# Designing a minibinder for plant TOR kinase

A phenylalanine sits amid the helical surface studied here, part of the serine/threonine-protein kinase TOR from land plants. The binder has 70 residues and meets it with two helices. All structures and effects below come from computer prediction, not experiment.

Target: MATATQSIRFTGPASSTGASNLDTLNRVLADLCTRGHPKDGAAVALRKVVEEEARDLSGEAFSRFMDHLYDRITSLLESNEVAENLGALRAIDELIDVSIGENASKVSKFSNYMRIVFESKRERDILVLASVVLGHLARAGGAMTADEVERQIKSALEWLRGDRIDYRRFAAVLILKEMAENASTVFNVHVPDFVDAIWVALRDPSVDVRERAVEALRACLRVIEKRETRWRVQWYYRMFEATQEGLGKNAPIHSIHGSLLAVGELLRLVEFLNL

Starting binder: LSEEFERLQEDYDRKKREYDRLKREVRARQRRRGGGDFSDAEYQELLDFYLREMKPILRRMMEVFRELSR

Structure prediction before any mutation:
Amino acid sequence: MATATQSIRFTGPASSTGASNLDTLNRVLADLCTRGHPKDGAAVALRKVVEEEARDLSGEAFSRFMDHLYDRITSLLESNEVAENLGALRAIDELIDVSIGENASKVSKFSNYMRIVFESKRERDILVLASVVLGHLARAGGAMTADEVERQIKSALEWLRGDRIDYRRFAAVLILKEMAENASTVFNVHVPDFVDAIWVALRDPSVDVRERAVEALRACLRVIEKRETRWRVQWYYRMFEATQEGLGKNAPIHSIHGSLLAVGELLRLVEFLNL
Amino acid sequence: LSEEFERLQEDYDRKKREYDRLKREVRARQRRRGGGDFSDAEYQELLDFYLREMKPILRRMMEVFRELSR
Repeated sequence: MATATQSIRFTGPASSTGASNLDTLNRVLADLCTRGHPKDGAAVALRKVVEEEARDLSGEAFSRFMDHLYDRITSLLESNEVAENLGALRAIDELIDVSIGENASKVSKFSNYMRIVFESKRERDILVLASVVLGHLARAGGAMTADEVERQIKSALEWLRGDRIDYRRFAAVLILKEMAENASTVFNVHVPDFVDAIWVALRDPSVDVRERAVEALRACLRVIEKRETRWRVQWYYRMFEATQEGLGKNAPIHSIHGSLLAVGELLRLVEFLNL
Repeated sequence: LSEEFERLQEDYDRKKREYDRLKREVRARQRRRGGGDFSDAEYQELLDFYLREMKPILRRMMEVFRELSR
């Protein structure tokens, strides 16, 4: 009986064929494709496969292996199955920190994937994970991601100001939160526009948009504390004033809820700082 | 909403009118000095009123709202 327990032991010199490694890759990618938590060790297994191929293959063969992996990721992102979209995002997230040669090329490719995801996807779980991956990409890429971070911030702010579609507003607050946490130098330039725009999301008819907007506000407050010390009192004044407008006796319930959540964040910070 | 929350809203609205009067007084003072923006001290004066007079009402509103939303 032919053994199939080590599918790569017969490969030619350098083990460069990749056929059994492609089977392993496909299994690992499938293990990432779940609606809940991925199978234990799937992300580590993906990293190990890529690192082994980087070590064992010639540059040309490794480049073809990575092109195949990127094609698989694109197919998973384009799938109608939420689980496959999540699996692709988990693969991207793991590969951000893997050293695979040209970091600028990888950052550019993943930036493009993230832009497509936010433009085309509307499922809450996909948008949440995509925002986390975008934040990770921005932190790991540093200056290489500055133009993409700027583009994402401006797009998210535009969606808050003009877009009637709730999944766009939900994505926008997720993006702004992640950019404030992971790309605070670029985000700091946009704090005035954020402070003007966030109130629509804080008072959104959808409670999940309001709650995520509170998280984005919290992240912005940390940026103000670190970087805008001369403007600190002015920013608190502006934000407290904005909360007053949502608390009037005739205000809708969602306006009251969001305004009180924002008050809670502002007061917690003020009390922590003993102002 | 509950009767307690409505009373808290009325208390808040009253303090907001006092705040708006203070803001007008601070702005009139600033204009007499020919300044553009409020100084940090002027912003702090308004913030101090808010924290002293309006915060206790807002904290109670948050507590009552949370109870009503359970």

Residues numbered above 200 belong to the target, and the rest to the binder. Each mutant is built on, and compared with, the current lead, initially the starting binder.

## K16Q + L47Y + M62L

Lys16 rests on Gln244, Leu47 on Phe240, and Met62 on Leu260, Val263 and Gly264. True or false: this mutant is predicted to outperform the current lead.

False, it falls far short. No reliable binding pose emerges. Tyrosine may be too bulky beside Phe240, but any of the substitutions could be responsible.

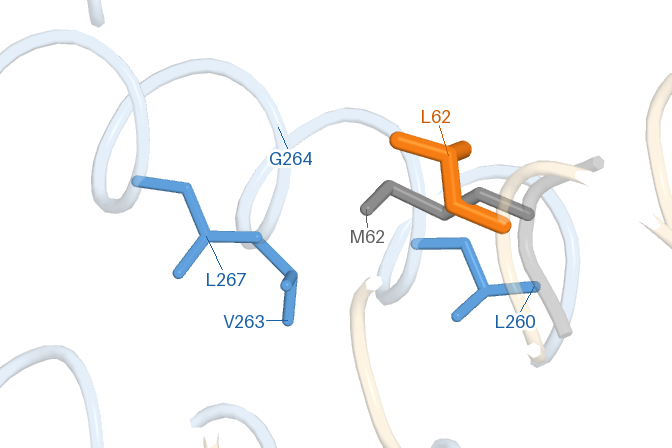
M62L near Leu260, Val263, Gly264 and Leu267, with the old side chain gray, the new one orange and target residues blue. Each close-up shows one of several predicted models, with close polar atoms joined by dashes; only those that persist from model to model count as bonds in the text.

## F38Y + D40F + L58N

Phe38 grazes Tyr237, Asp40 grazes Val233, and Leu58 packs against Val263. Does the mutant gain or lose predicted affinity?

It loses a great deal. Tyr38 and Phe40 settle onto Tyr237 and Val233, but Asn58 only brushes Leu247, Leu260 and Val263, and Lys23 loses its hydrogen bond to Tyr237. A short polar amide probably suits the greasy patch around position 58 poorly.

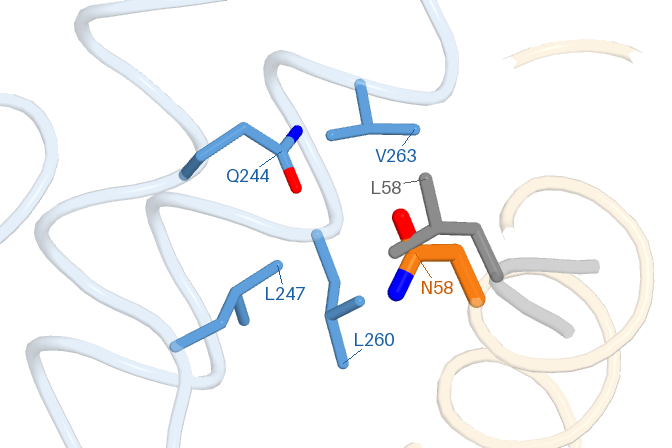
L58N beside Gln244, Leu247, Leu260 and Val263.

## F5L + D40S + R59K

Phe5 lies on Ile256 and Leu260, Asp40 skims Val233, and Arg59 forms a salt bridge with Glu271. Would these substitutions make modelled binding worse or better?

Much worse. Lys59 keeps the bridge and adds contact with Leu267, but Ser40 has no steady partner and Leu5 merely grazes Ile253. Losing the ring's hydrophobic reach at position 5 is a plausible cause.

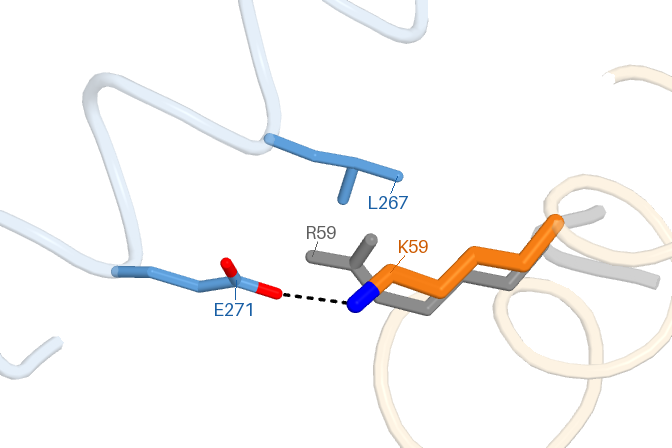
R59K with Leu267 and Glu271.

## K23M + Y50V + M54N

Lys23 hydrogen-bonds to Tyr237 and pairs with Glu241, Tyr50 leans on Phe240, and Met54 brushes Gln244. True or false: this mutant is a weaker binder in the prediction.

True, far weaker, with no dependable pose. Methionine cannot form a salt bridge and valine covers much less surface than a ring, so both may contribute.

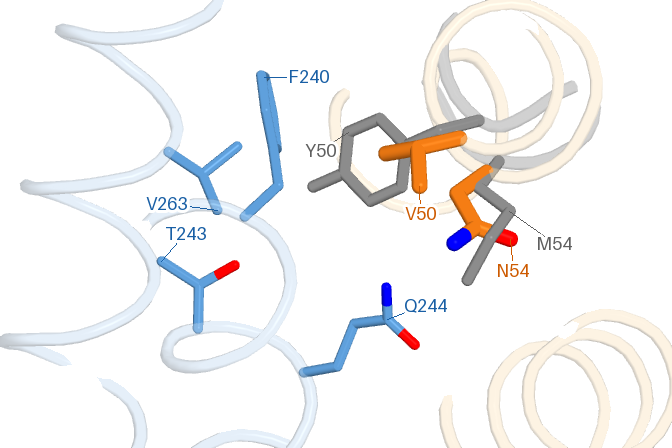
Y50V + M54N near Phe240, Thr243, Gln244 and Val263.

## E10D + Y50F + L58K

Glu10 pairs with Lys249, Tyr50 contacts Phe240, and Leu58 contacts Val263. Does this mutant weaken or strengthen the computed association?

It weakens it sharply. Asp10 keeps the salt bridge, and Phe50 spreads over Phe240, Glu241 and Gln244. Lys58 hydrogen-bonds to Thr243 but lies against Leu247 and Val263, where burying a charge is probably costly. Leu1, Tyr19 and Tyr43 also lose some packing.

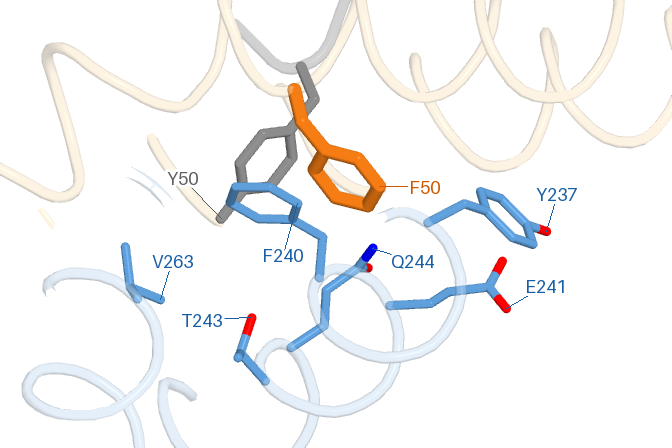
Y50F with Tyr237, Phe240, Glu241, Thr243, Gln244 and Val263.

## Q9F + K23R + F65E

Gln9 skims Leu247, Gly248, Lys249 and Ile256, while Lys23 engages Tyr237 and Glu241. Phe65 nestles among Ile253, Ile256, His257 and Leu260. Plainly, do these substitutions help or harm predicted binding?

They harm it badly. Phe9 packs along Leu247 to Lys249, and Arg23 keeps the salt bridge without the hydrogen bond to Tyr237. Glu65 retains only Leu260, and an acid in this largely nonpolar pocket is the likeliest problem.

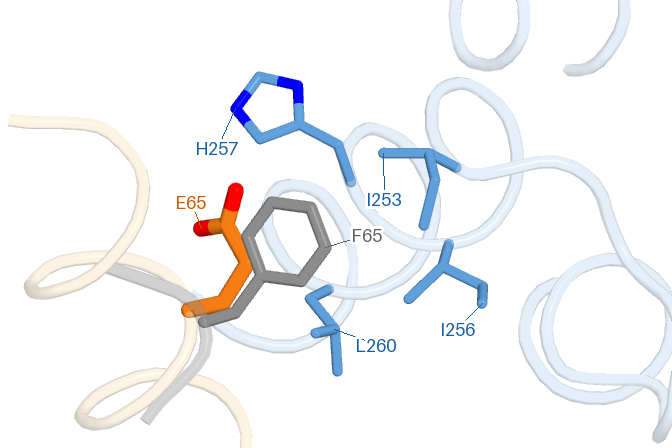
F65E among Ile253, Ile256, His257 and Leu260.

## Q9N + Y43L + L51I

Gln9 lightly meets the Gly248 loop, Tyr43 covers Val233, Gln234 and Tyr237, and Leu51 touches Val270. True or false: the mutant is expected to bind better than the current lead.

False, it does far worse, and no convincing pose is found. Removing the broad ring at position 43 may matter, though there are no contacts to confirm it.

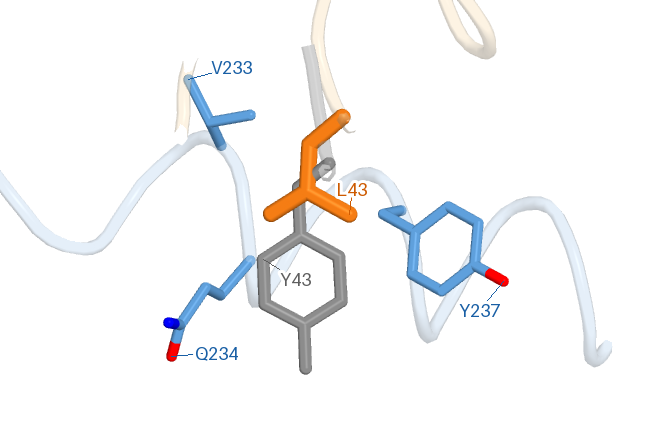
Y43L beside Val233, Gln234 and Tyr237.

## K16S + L51V + F65Y

Lys16 lies against Gln244, Leu51 against Val270, and Phe65 in the pocket by His257. Is modelled affinity gained or lost?

Lost, by a wide margin. Val51 and Tyr65 keep their predecessors' partners, while Ser16 hardly reaches Gln244 and Tyr19 slips off it. Thinner cover of Gln244 or a buried hydroxyl at position 65 could contribute, but the contacts hardly explain so large a drop.

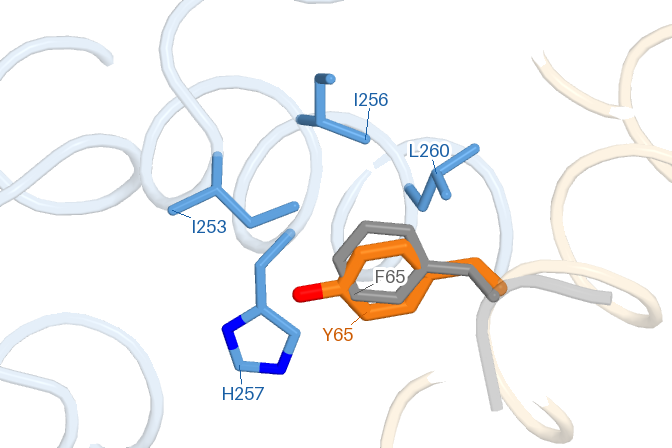
F65Y with Ile253, Ile256, His257 and Leu260.

## L1W + Q9E + Q44M

Leu1 touches Ile253, Gln9 grazes the Gly248 loop, and Gln44 brushes Val233. Would the mutant be predicted to bind worse or better?

Far worse. Trp1 stays on Ile253 and Met44 packs against Val233, but Glu9 only skims Ile256. Tyr19 leaves Gln244 and Met62 leaves Val263. Glutamate cannot donate hydrogen bonds to the loop's backbone carbonyls, which may be part of the reason.

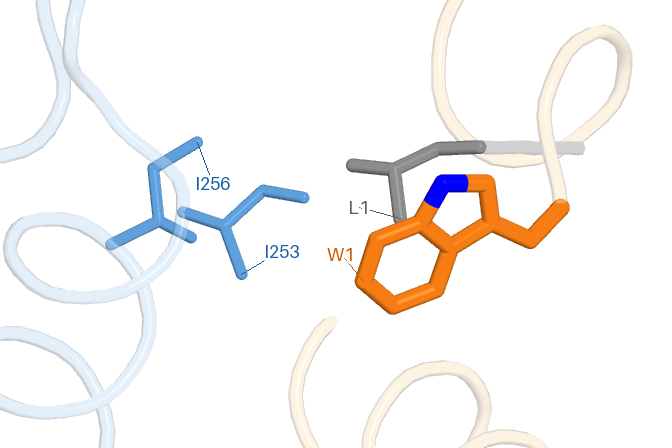
L1W near Ile253 and Ile256.

## L1Y + F5N + R27E

Leu1 contacts Ile253, Phe5 contacts Ile256 and Leu260, and Arg27 has no regular partner. True or false: these substitutions weaken computed binding.

True, clearly so, though less drastically than the earlier mutants. None of the new side chains holds a steady contact, and Lys23 loses its bond to Tyr237. As with F5L, uncovering Ile256 and Leu260 probably costs something.

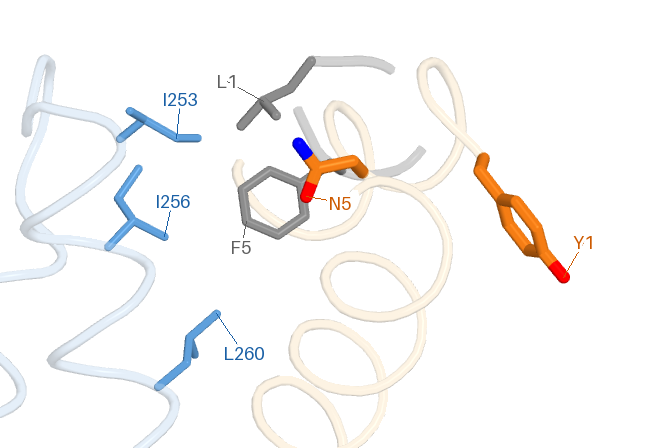
F5N + L1Y near Ile253, Ile256 and Leu260.

## Q9R + D13E + L47A

Gln9 and Asp13 both brush Lys249, and Leu47 packs against Phe240. Is the predicted association weakened or strengthened?

Greatly weakened, with no trustworthy pose. Alanine may leave a gap beside Phe240, and Arg9 could be repelled by Lys249.

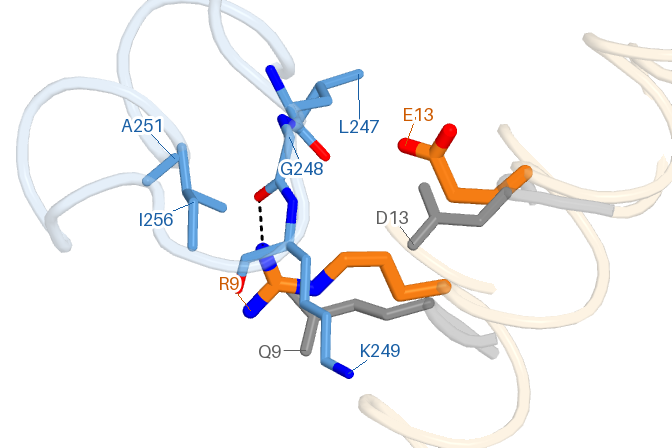
Q9R + D13E beside Leu247, Gly248, Lys249, Ala251 and Ile256.

## Y19F + Y43L + K55Y

Tyr19 hydrogen-bonds to Glu241 and touches Gln244. Tyr43 spans Val233, Gln234 and Tyr237, while Lys55 lies along Leu267 and pairs with Glu271. Does this combination help or harm binding in the model?

It harms it severely. Phe19 shifts to Phe240, Leu43 loses Gln234, and Tyr55 keeps only Leu267. Both glutamates lose a polar partner, which plausibly adds to the cost of the smaller side chain at position 43.

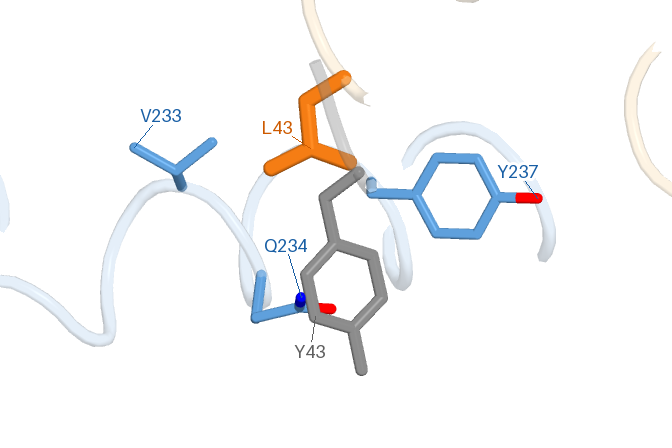
Y43L with Val233, Gln234 and Tyr237.

## E10D + K55R + M62I

Glu10 pairs with Lys249, Lys55 meets Leu267 and Glu271, and Met62 reaches Leu260, Val263 and Gly264. True or false: this mutant would beat the current lead in predicted binding.

True, by a clear margin, and it becomes the current lead with all its substitutions carried forward. Asp10 keeps its salt bridge, Arg55 touches Leu267 without bridging to Glu271, and Ile62 contacts only Leu260. Lys23 also loses its bond to Tyr237. Each substitution preserves charge or hydrophobicity, but the contacts do not explain the gain.

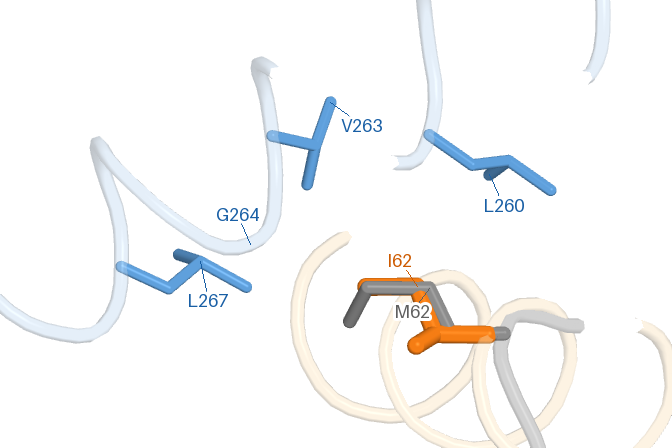
M62I near Leu260, Val263, Gly264 and Leu267.

## L1V + D10S + L47R

In the current lead, Leu1 touches Ile253, Asp10 pairs with Lys249, and Leu47 rests on Phe240. Does the mutant gain or lose computed affinity?

It loses heavily, and no credible pose remains. Serine gives up the negative charge, and arginine puts a positive one on a hydrophobic surface. Tyrosine, alanine and arginine at position 47 all accompany a lost pose, suggesting that both size and polarity matter there.

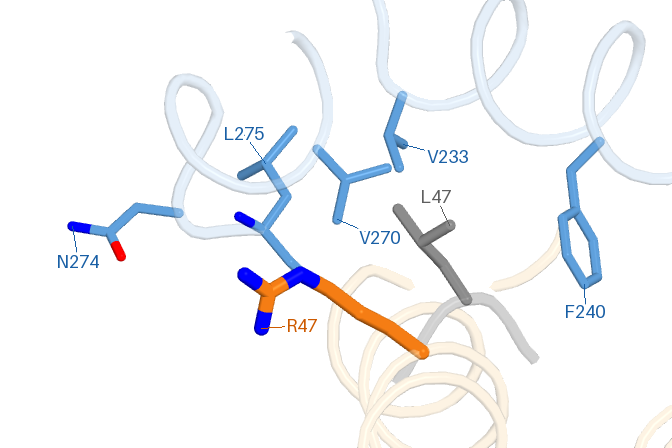
L47R with Val233, Phe240, Val270, Asn274 and Leu275.

## Y12F + Y50F + L58Y

Tyr12 contacts Leu247, Tyr50 contacts Phe240 and Gln244, and Leu58 contacts Val263. Would these substitutions make the binder worse or better in the prediction?

Clearly better, and they are all kept. Phe12 covers Gln244, Leu247 and Gly248, and Phe50 spans Tyr237, Phe240, Glu241 and Gln244. Tyr58 packs against Phe240, Leu247, Val263 and Leu267 while hydrogen-bonding to Gln244. Gln9 gains bonds to the backbone of Leu247 and Gly248, and Tyr19 gains one to Tyr237 as it leaves Gln244.

Unlike asparagine or lysine, a ring at position 58 seems to fill the nonpolar hollow, though no substitution is tested alone. E10D and Y50F have now each appeared in an improved design, which points to L58K as the likely liability in their earlier combination.

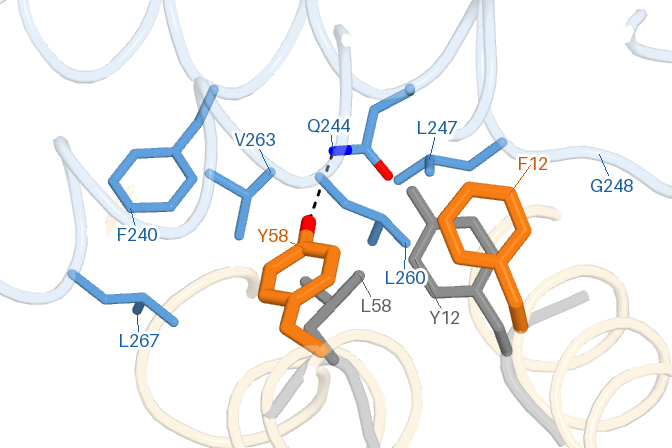
L58Y + Y12F with Phe240, Gln244, Leu247, Gly248, Leu260, Val263 and Leu267.

## What the target wants

The best design carries E10D + Y12F + Y50F + K55R + L58Y + M62I. It is predicted to bind far better than the starting binder, with a confidently modelled interface.

Final binder: LSEEFERLQDDFDRKKREYDRLKREVRARQRRRGGGDFSDAEYQELLDFFLREMRPIYRRMIEVFRELSR

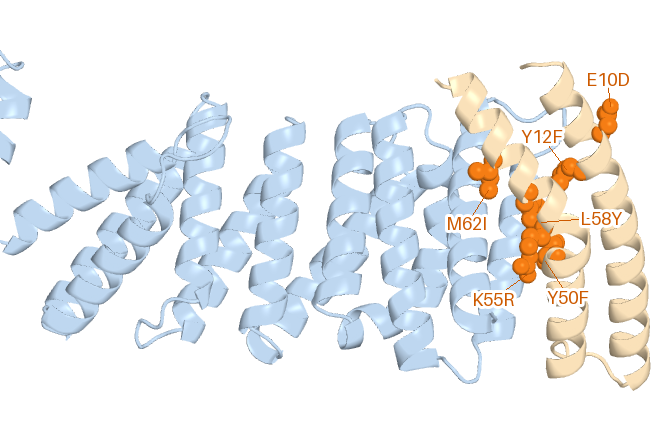
The final complex, with the target pale blue, the binder pale orange and side chains that differ from the start as orange spheres.

The predictions favor a hydrophobic core around the target's Phe240, supplied by Leu47, Phe50, Leu51 and Tyr58, with Phe12 over Leu247. At one end, Phe5, Met61, Ile62 and Phe65 cover Leu260 and its neighbors. At the other, Tyr43 and Leu46 lie on Tyr237.

Around the rim they favor matched polar groups: an acid at position 10 for Lys249, Gln9 for the nearby backbone, and Tyr19 and Lys23 for Tyr237 and Glu241. Positive side chains at 55 and 59 face Glu271, and both form salt bridges in the final model.

They disfavor losing the rings at 5, 43, 50 and 65, putting charges at 47, 58 or 65, and removing the glutamates' polar partners. Since substitutions always come in groups, these preferences are inferences rather than separately tested effects.